# A nanobody against a thioredoxin-like fold

Our starting design was a 126-residue nanobody, positioned against a thioredoxin-like fold domain-containing protein from Eubacteriales, possibly one domain of a larger protein. Every structure and binding outcome here is a prediction, with no affinity measurement behind it.

Target sequence: MEIKLLGAKGCKVCQGLEQTLFDVLAELGVAAAVDKIDGVDDMVRYDVFALPGLVVNGQVKVSGRVPSKHEIAIWIKDASNAVG

Starting nanobody: QVQLVESGGGLVQAGGSLRLSCAVSGRTFSYYAIGWFRQAPGKEREFVAGINWRDGSTYVADSAKGRFTISRDNAKNSVYLQMDSLKPEDTALYYCAAQPVLIANFGLGEELVDYWGQGTQVTVSS

Predicted starting complex, target first:
Amino acid sequence: MEIKLLGAKGCKVCQGLEQTLFDVLAELGVAAAVDKIDGVDDMVRYDVFALPGLVVNGQVKVSGRVPSKHEIAIWIKDASNAVG
Amino acid sequence: QVQLVESGGGLVQAGGSLRLSCAVSGRTFSYYAIGWFRQAPGKEREFVAGINWRDGSTYVADSAKGRFTISRDNAKNSVYLQMDSLKPEDTALYYCAAQPVLIANFGLGEELVDYWGQGTQVTVSS
């Protein structure tokens, strides 16, 4: 499982999302490659117009809002099942 | 990259008006909130107003509400700060700034700014 956290330096809201993501991964016992990426170049790459952004296995889950812990858990569980 | 060039500063009488312009260029400027900060002598730089380039939403600091208006011109790739009812306390160096768009839309924070303009001086005489 590959997860991209889109943020910017000094973005406290982005840092909060990162902490929540790691908490959910630990609670679910899910191994994931988490990549924290900052900068507008990555916003352009994923066509994300507002931060924070969360991308799971190349699919944008959120842009410009902080998802709830429950939402993140659903996305991680769905990605763990990886049924096409 | 993003480049920002300010103009329109000058000397004005209290109660008067000025329009500042910020010409914006570069490949990725449409992914930014563009706004204005100001710094009076001996004070910290403070946020004045900002606009999300893509959706046009705007935010104005409490000190400027009702007096200052921020807008954009897509054809000229420019952001404008219309300053009306100017007061001597508005005297400052005004900077155009570009920050990635964040959830709060325009909690433009100095530490989040990726690009600064050179600044344009506004002086309001009593």

Numbering runs sequentially along each chain, without an antibody scheme. In CDR1, Thr28, Tyr31 and Tyr32 gathered around the target's helical Val40. Tyr31 also covered the target's Met43, Val44, Val48 and Phe49 and hydrogen-bonded to Asp47. From CDR2, Arg54 reached that same Phe49.

In CDR3, Pro100 met the target's Val40, while Val101 and Ile103 formed backbone hydrogen bonds with the target's Leu51. Ile103 also touched the target's Val13 and Gly64 to Val66, and Leu102 and Leu112 lay against its Cys11.

We compared each variant with the reference, meaning the best design so far. All replacements were in the nanobody.

## The Val40 patch and the Cys11 flank

We began with p.Tyr31Asn/p.Leu102Tyr, which was predicted to weaken binding greatly. Tyr31 had covered a broad, mostly nonpolar patch, and Leu102 had touched the target's Cys11 and Leu51. The variant could not be docked reliably; lost coverage at 31 or crowding at 102 could explain that.

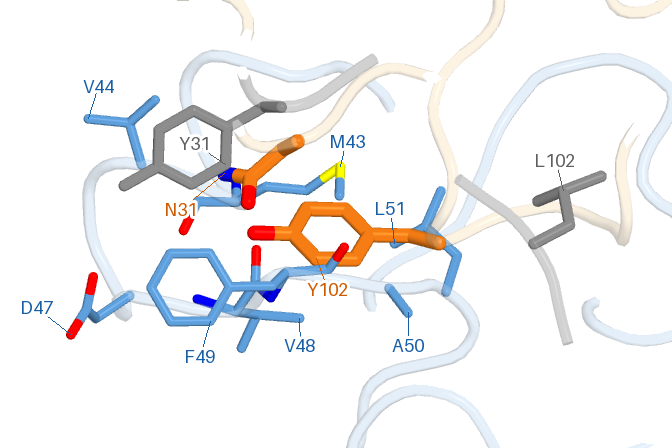
p.Tyr31Asn/p.Leu102Tyr laid onto the earlier pose near target Met43, Phe49 and Leu51, with old side chains gray, new ones orange and target residues blue. Only one of the repeated predictions is pictured each time, with dashes for its possible hydrogen bonds; the description keeps to bonds found in a majority of the models.

The replacement p.Leu112Met was expected to enhance affinity, and it became the reference. Methionine kept leucine's contacts with the target's Gly10 and Cys11. Elsewhere, Pro100 gained the target's Ala8 and Ile103 lost its Val13. Perhaps the flexible, unbranched side chain let CDR3 settle better against this loop.

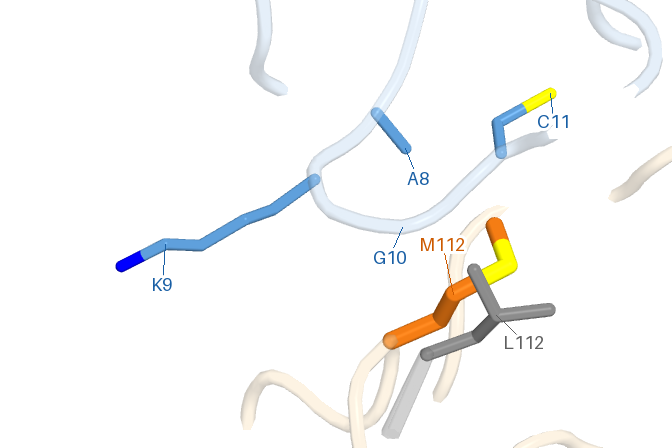
p.Leu112Met beside target Ala8, Lys9, Gly10 and Cys11.

For p.Tyr31Phe/p.Leu102Phe, the prediction was strongly deleterious, and no dependable complex emerged. Position 31 kept its ring but lost its hydroxyl, while position 102 brought a ring to the target's Cys11 and Leu51. Either could have been responsible.

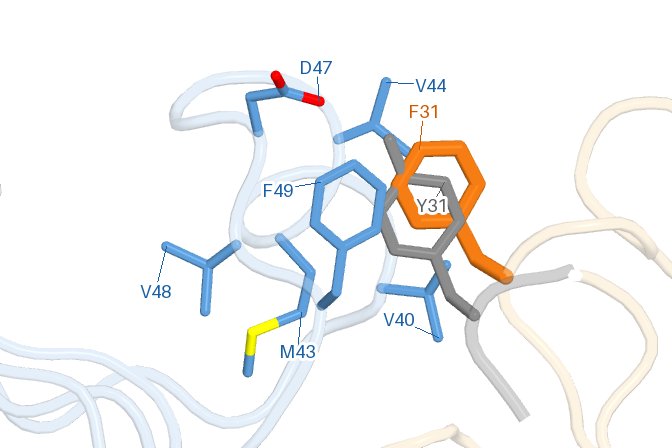
p.Tyr31Phe among target Val40, Met43, Asp47 and Phe49.

## CDR3 along Ala8 and Leu51

On its own, p.Pro100Glu was predicted to weaken binding sharply. Proline had rested against the target's Ala8 and Val40, and with glutamate the placement became uncertain. A charge probably suited those nonpolar neighbours poorly, and the loop also lost proline's rigidity.

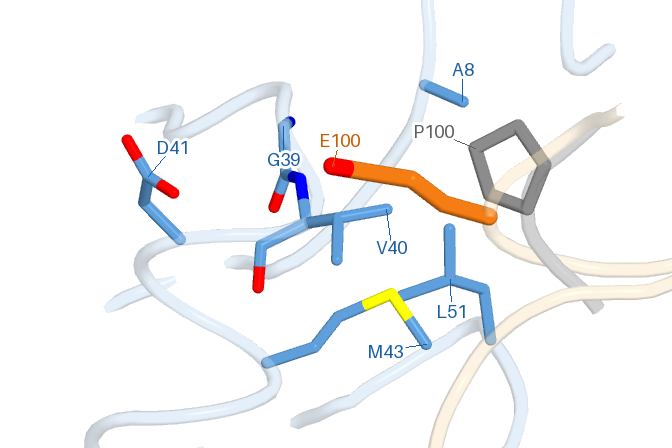
p.Pro100Glu laid onto the earlier pose near target Ala8, Val40 and Asp41.

A large reduction in affinity was expected for p.Pro100Val/p.Val101Phe, which also lacked a trustworthy arrangement. Valine kept position 100 nonpolar but freed its backbone, while phenylalanine added bulk where Val101 had met the target's Ala50. This pair alone could not separate the effects.

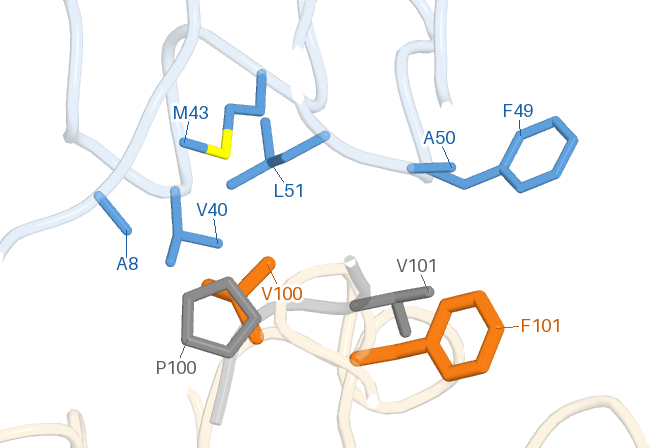
p.Pro100Val/p.Val101Phe near target Ala8, Val40, Ala50 and Leu51.

The pair p.Leu102Pro/p.Met112Asp was predicted to be highly deleterious. Both original residues had touched the target's Cys11, and the new contacts could not be established. Proline may have distorted the backbone running along the target's Leu51, or aspartate may have been costly to bury.

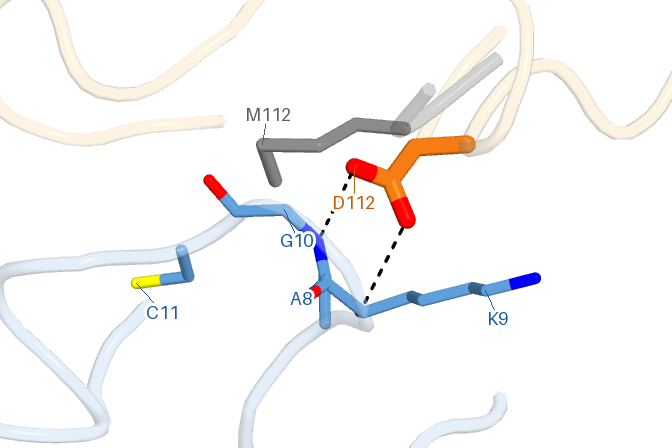
p.Met112Asp beside target Gly10 and Cys11.

## CDR1 on the target helix

With p.Tyr32Arg, binding was predicted to weaken severely. Tyr32 had touched only the target's Val40, yet its replacement left no convincing binding mode. Its ring may have supported the nanobody's loops as well as offering valine a nonpolar face.

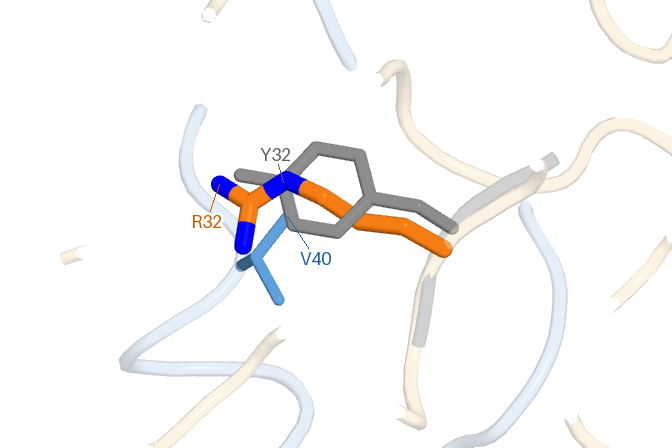
p.Tyr32Arg beside target Val40.

Next came p.Tyr32Leu/p.Leu102Asp, expected to reduce affinity greatly. The model could not settle on a complex. The variant had removed the ring beside the target's Val40 and introduced a charge where leucine had met its Cys11 and Leu51, both plausible liabilities.

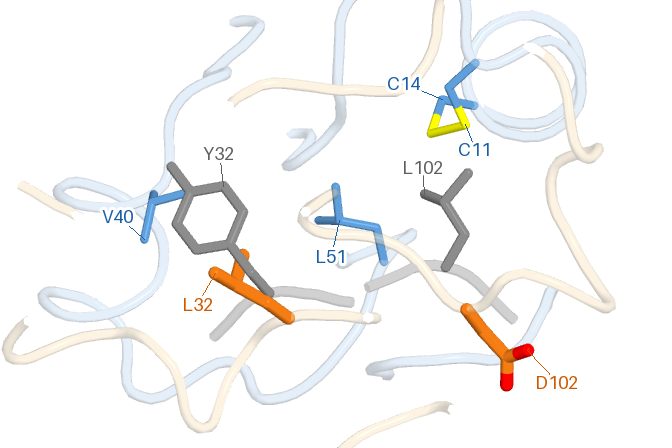
p.Tyr32Leu/p.Leu102Asp near target Cys11, Cys14, Val40 and Leu51.

The single replacement p.Tyr31Asp was predicted to be strongly deleterious, and its docking was unreliable. A short carboxylate could hardly cover the target's Val40, Met43, Val44, Val48 and Phe49 as tyrosine had, and nearby Asp47 may have repelled it.

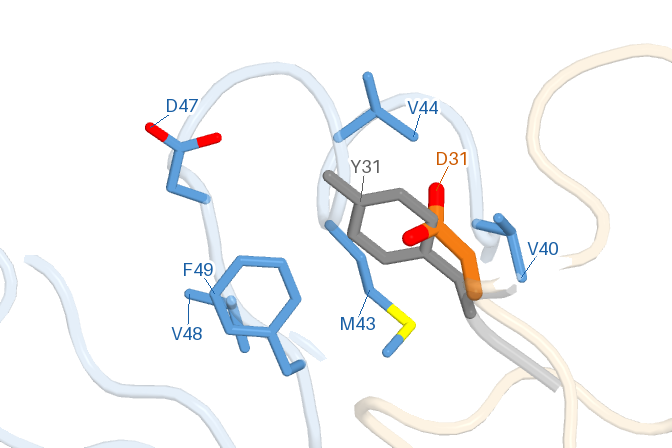
p.Tyr31Asp laid onto the earlier pose near target Met43, Val44, Asp47 and Phe49.

## Around Phe49 and Ala50

Taken alone, p.Val101Phe was predicted to weaken binding. Phenylalanine retained the contact with the target's Ala50 and the backbone bond to Leu51, but Ile103 lost the target's Arg65. The ring added no partners and may have nudged the loop aside. The milder loss suggested that replacing Pro100 had contributed to the earlier pair's result.

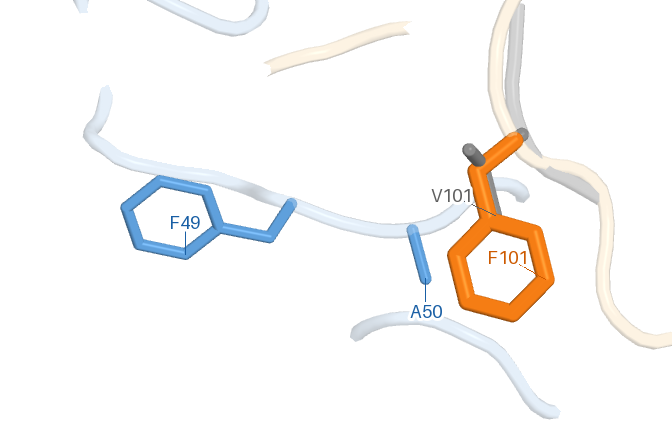
p.Val101Phe beside target Phe49 and Ala50.

Affinity was expected to fall with p.Arg54Leu. Leucine still touched the target's Phe49, while Pro100 lost the target's Ala8. Arginine can lay its positive charge against an aromatic ring, an interaction that leucine's purely nonpolar contact may not have matched.

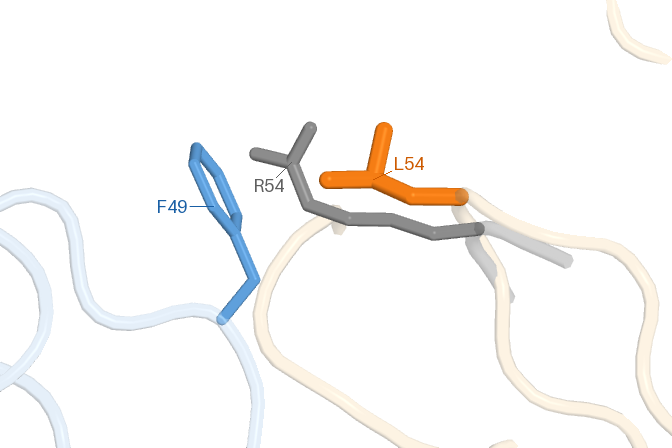
p.Arg54Leu beside target Phe49.

The combination p.Tyr31Trp/p.Leu102Val was predicted to strengthen binding and became the reference. Tryptophan kept the target's Val40, Met43, Val44 and Phe49, and exchanged packing against Val48 for a hydrogen bond to its backbone. Valine preserved the contacts with the target's Cys11 and Leu51. A broad ring with a hydrogen-bond donor plausibly suited this patch, although neither replacement was tested alone.

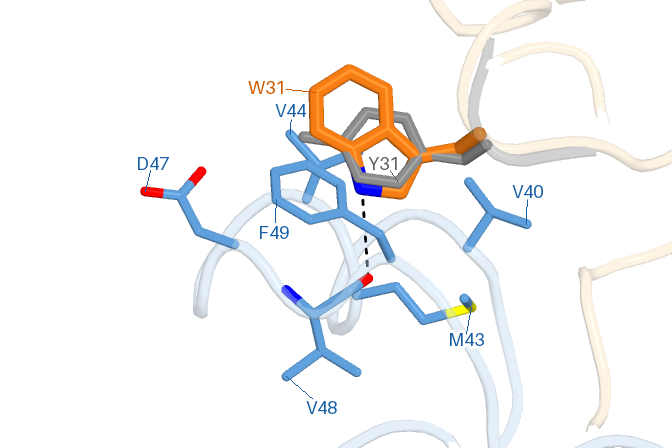
p.Tyr31Trp among target Val40, Met43, Val44, Val48 and Phe49.

For p.Tyr32Ser/p.Arg54Leu, a steep loss of affinity was expected, and the complex was poorly defined. The original residues had met the target's Val40 and Phe49, respectively. Leu54 alone had cost less in the previous reference, which suggested that losing the ring at 32 added to the damage.

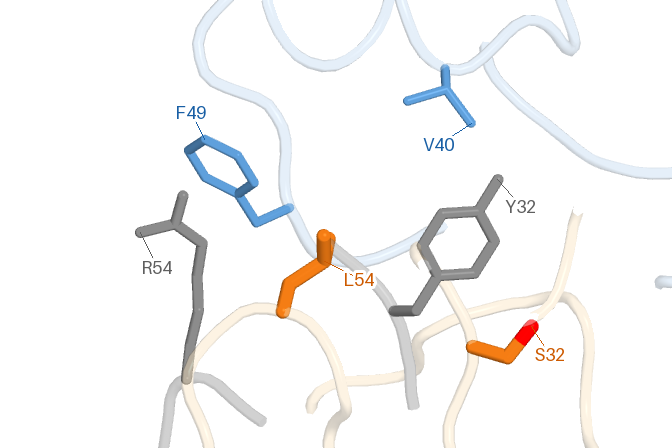
p.Tyr32Ser/p.Arg54Leu near target Val40 and Phe49.

The variant p.Val101Tyr/p.Phe106Pro was predicted to be deleterious. Tyrosine held the target's Ala50 and the Leu51 backbone bond, while CDR3 position 106 had no persistent target contact before or after. The contacts did not explain the loss, though it echoed the earlier aromatic at 101.

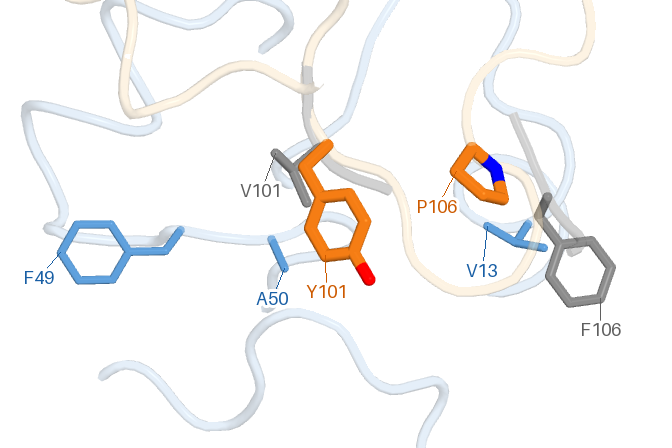
p.Val101Tyr/p.Phe106Pro near target Val13, Phe49 and Ala50.

## The helical patch and its neighbouring loops

We then reached p.Trp31Arg/p.Val101Phe, predicted to weaken binding markedly. No credible placement remained. Phenylalanine beside the target's Ala50 had previously been less costly alone, so exchanging the indole on the Val40 patch for a flexible, charged chain probably contributed.

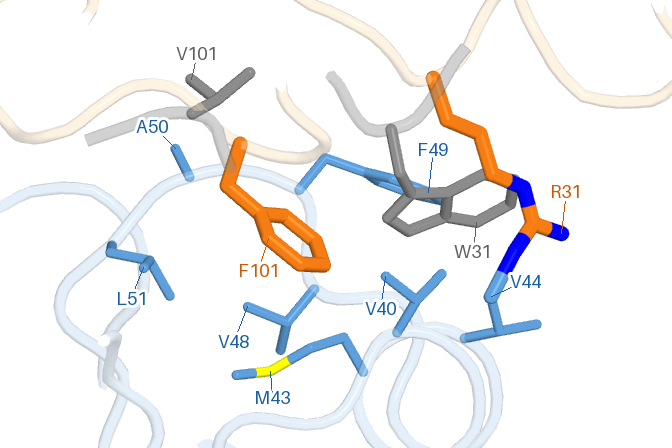
p.Trp31Arg/p.Val101Phe near target Val40, Met43, Phe49 and Ala50.

The pairing p.Trp31Arg/p.Phe106Glu was expected to reduce affinity sharply and also left the docking unresolved. Phe106 had made no lasting target contact, whereas Trp31 had covered the nonpolar patch and bonded to the target's Val48 backbone. That pointed toward position 31, without excluding an effect of glutamate on CDR3.

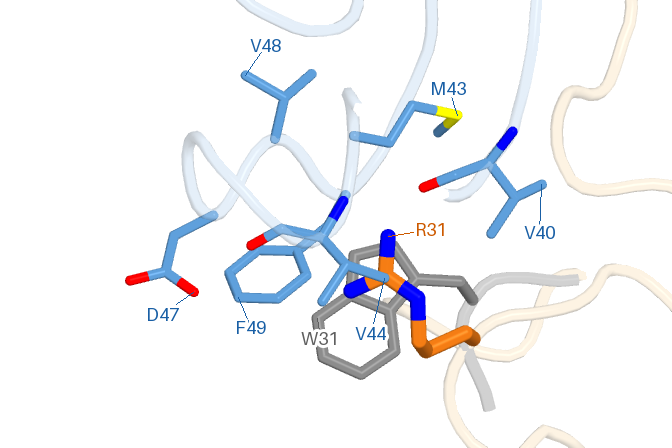
p.Trp31Arg laid onto the earlier pose near target Val40, Met43, Val48 and Phe49.

A strongly deleterious effect was predicted for p.Tyr32Ile/p.Arg54Phe. Both new side chains were hydrophobic, like their intended neighbours on the target, Val40 and Phe49, yet no reliable complex formed in the model. Hydrophobicity alone apparently could not stand in for tyrosine's shape, arginine's charge, or both.

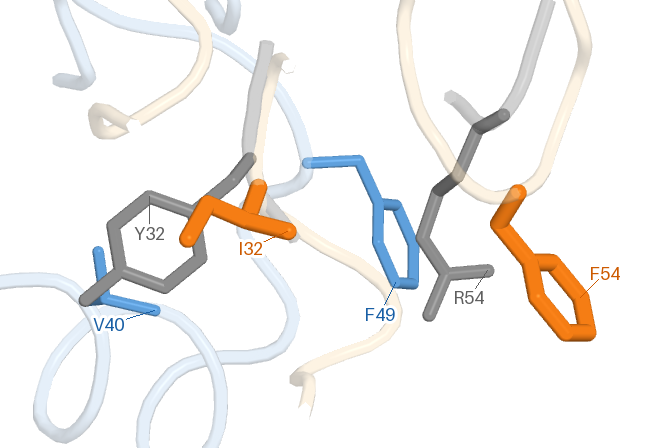
p.Tyr32Ile/p.Arg54Phe near target Val40 and Phe49.

The pair p.Val101Ala/p.Val102Leu was predicted to be beneficial and became the reference. Alanine kept the target's Ala50 and the Leu51 backbone bond, while the restored Leu102 touched Leu51 but no longer Cys11. Trp31 traded its hydrogen bond to the target's Val48 for packing against Asp47 and Val48. Less bulk at 101 may have eased the fit, although the two replacements shared the result.

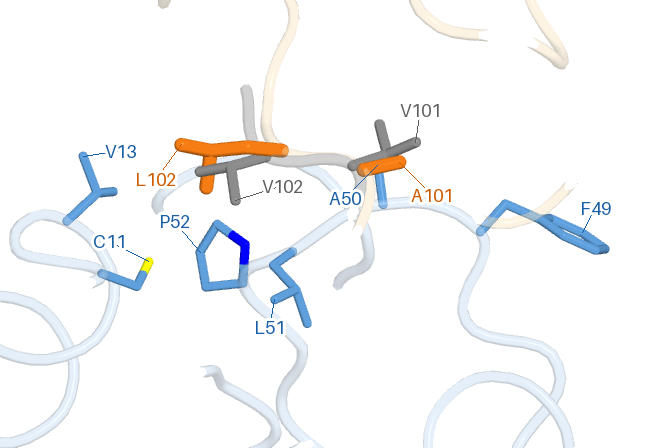
p.Val101Ala/p.Val102Leu near target Cys11, Phe49, Ala50 and Leu51.

With p.Tyr32Ile/p.Phe106Ile, binding was predicted to weaken greatly. In this reference, Phe106 touched the target's Val13, and Tyr32 still met its Val40. Removing both rings left the placement uncertain, as had every other variant lacking Tyr32.

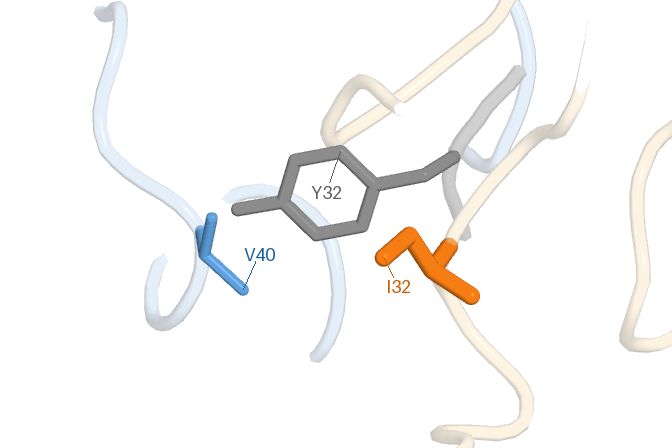
p.Tyr32Ile beside target Val40.

## The interface as a whole

The best design carried p.Tyr31Trp/p.Val101Ala/p.Leu112Met, with position 102 back at leucine. It was predicted to bind far more strongly than the starting design, with moderate confidence in the modelled interface.

Final nanobody: QVQLVESGGGLVQAGGSLRLSCAVSGRTFSWYAIGWFRQAPGKEREFVAGINWRDGSTYVADSAKGRFTISRDNAKNSVYLQMDSLKPEDTALYYCAAQPALIANFGLGEEMVDYWGQGTQVTVSS

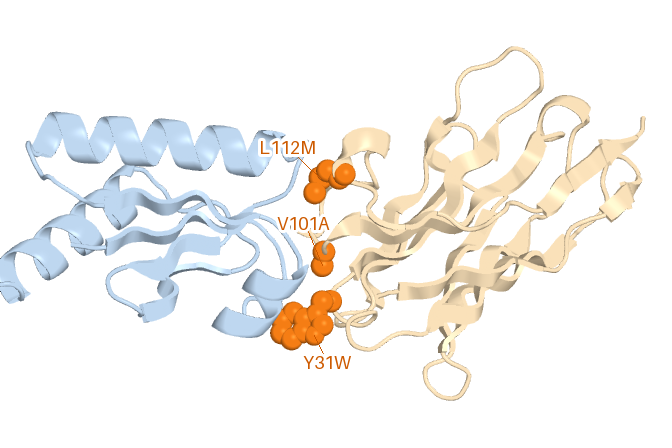
The final complex, with the target pale blue, the nanobody pale orange and side chains that differ from the start as orange spheres.

So what did this target want? The predictions favored a large aromatic at nanobody position 31, ideally tryptophan in these designs, covering the target's Val40, Met43, Val44 and Asp47 to Phe49. They favored keeping Tyr32 and Pro100 against the target's Val40, and Arg54 against its Phe49.

Along CDR3, they favored a small residue at 101 and leucine or valine at 102, with the backbones of 101 and 103 bonded to the target's Leu51. Methionine at 112 suited the target's Gly10 and Cys11, and Phe106 supplied a contact with its Val13.

The predictions argued against charges at 31, 32 or 100, rings at 101, and leucine at 54. Rings, proline or aspartate at 102, and aspartate at 112, also looked best avoided, though they appeared only in pairs. Overall, the models favored broad aromatic coverage of the helical patch and compact nonpolar side chains along the Leu51 loop.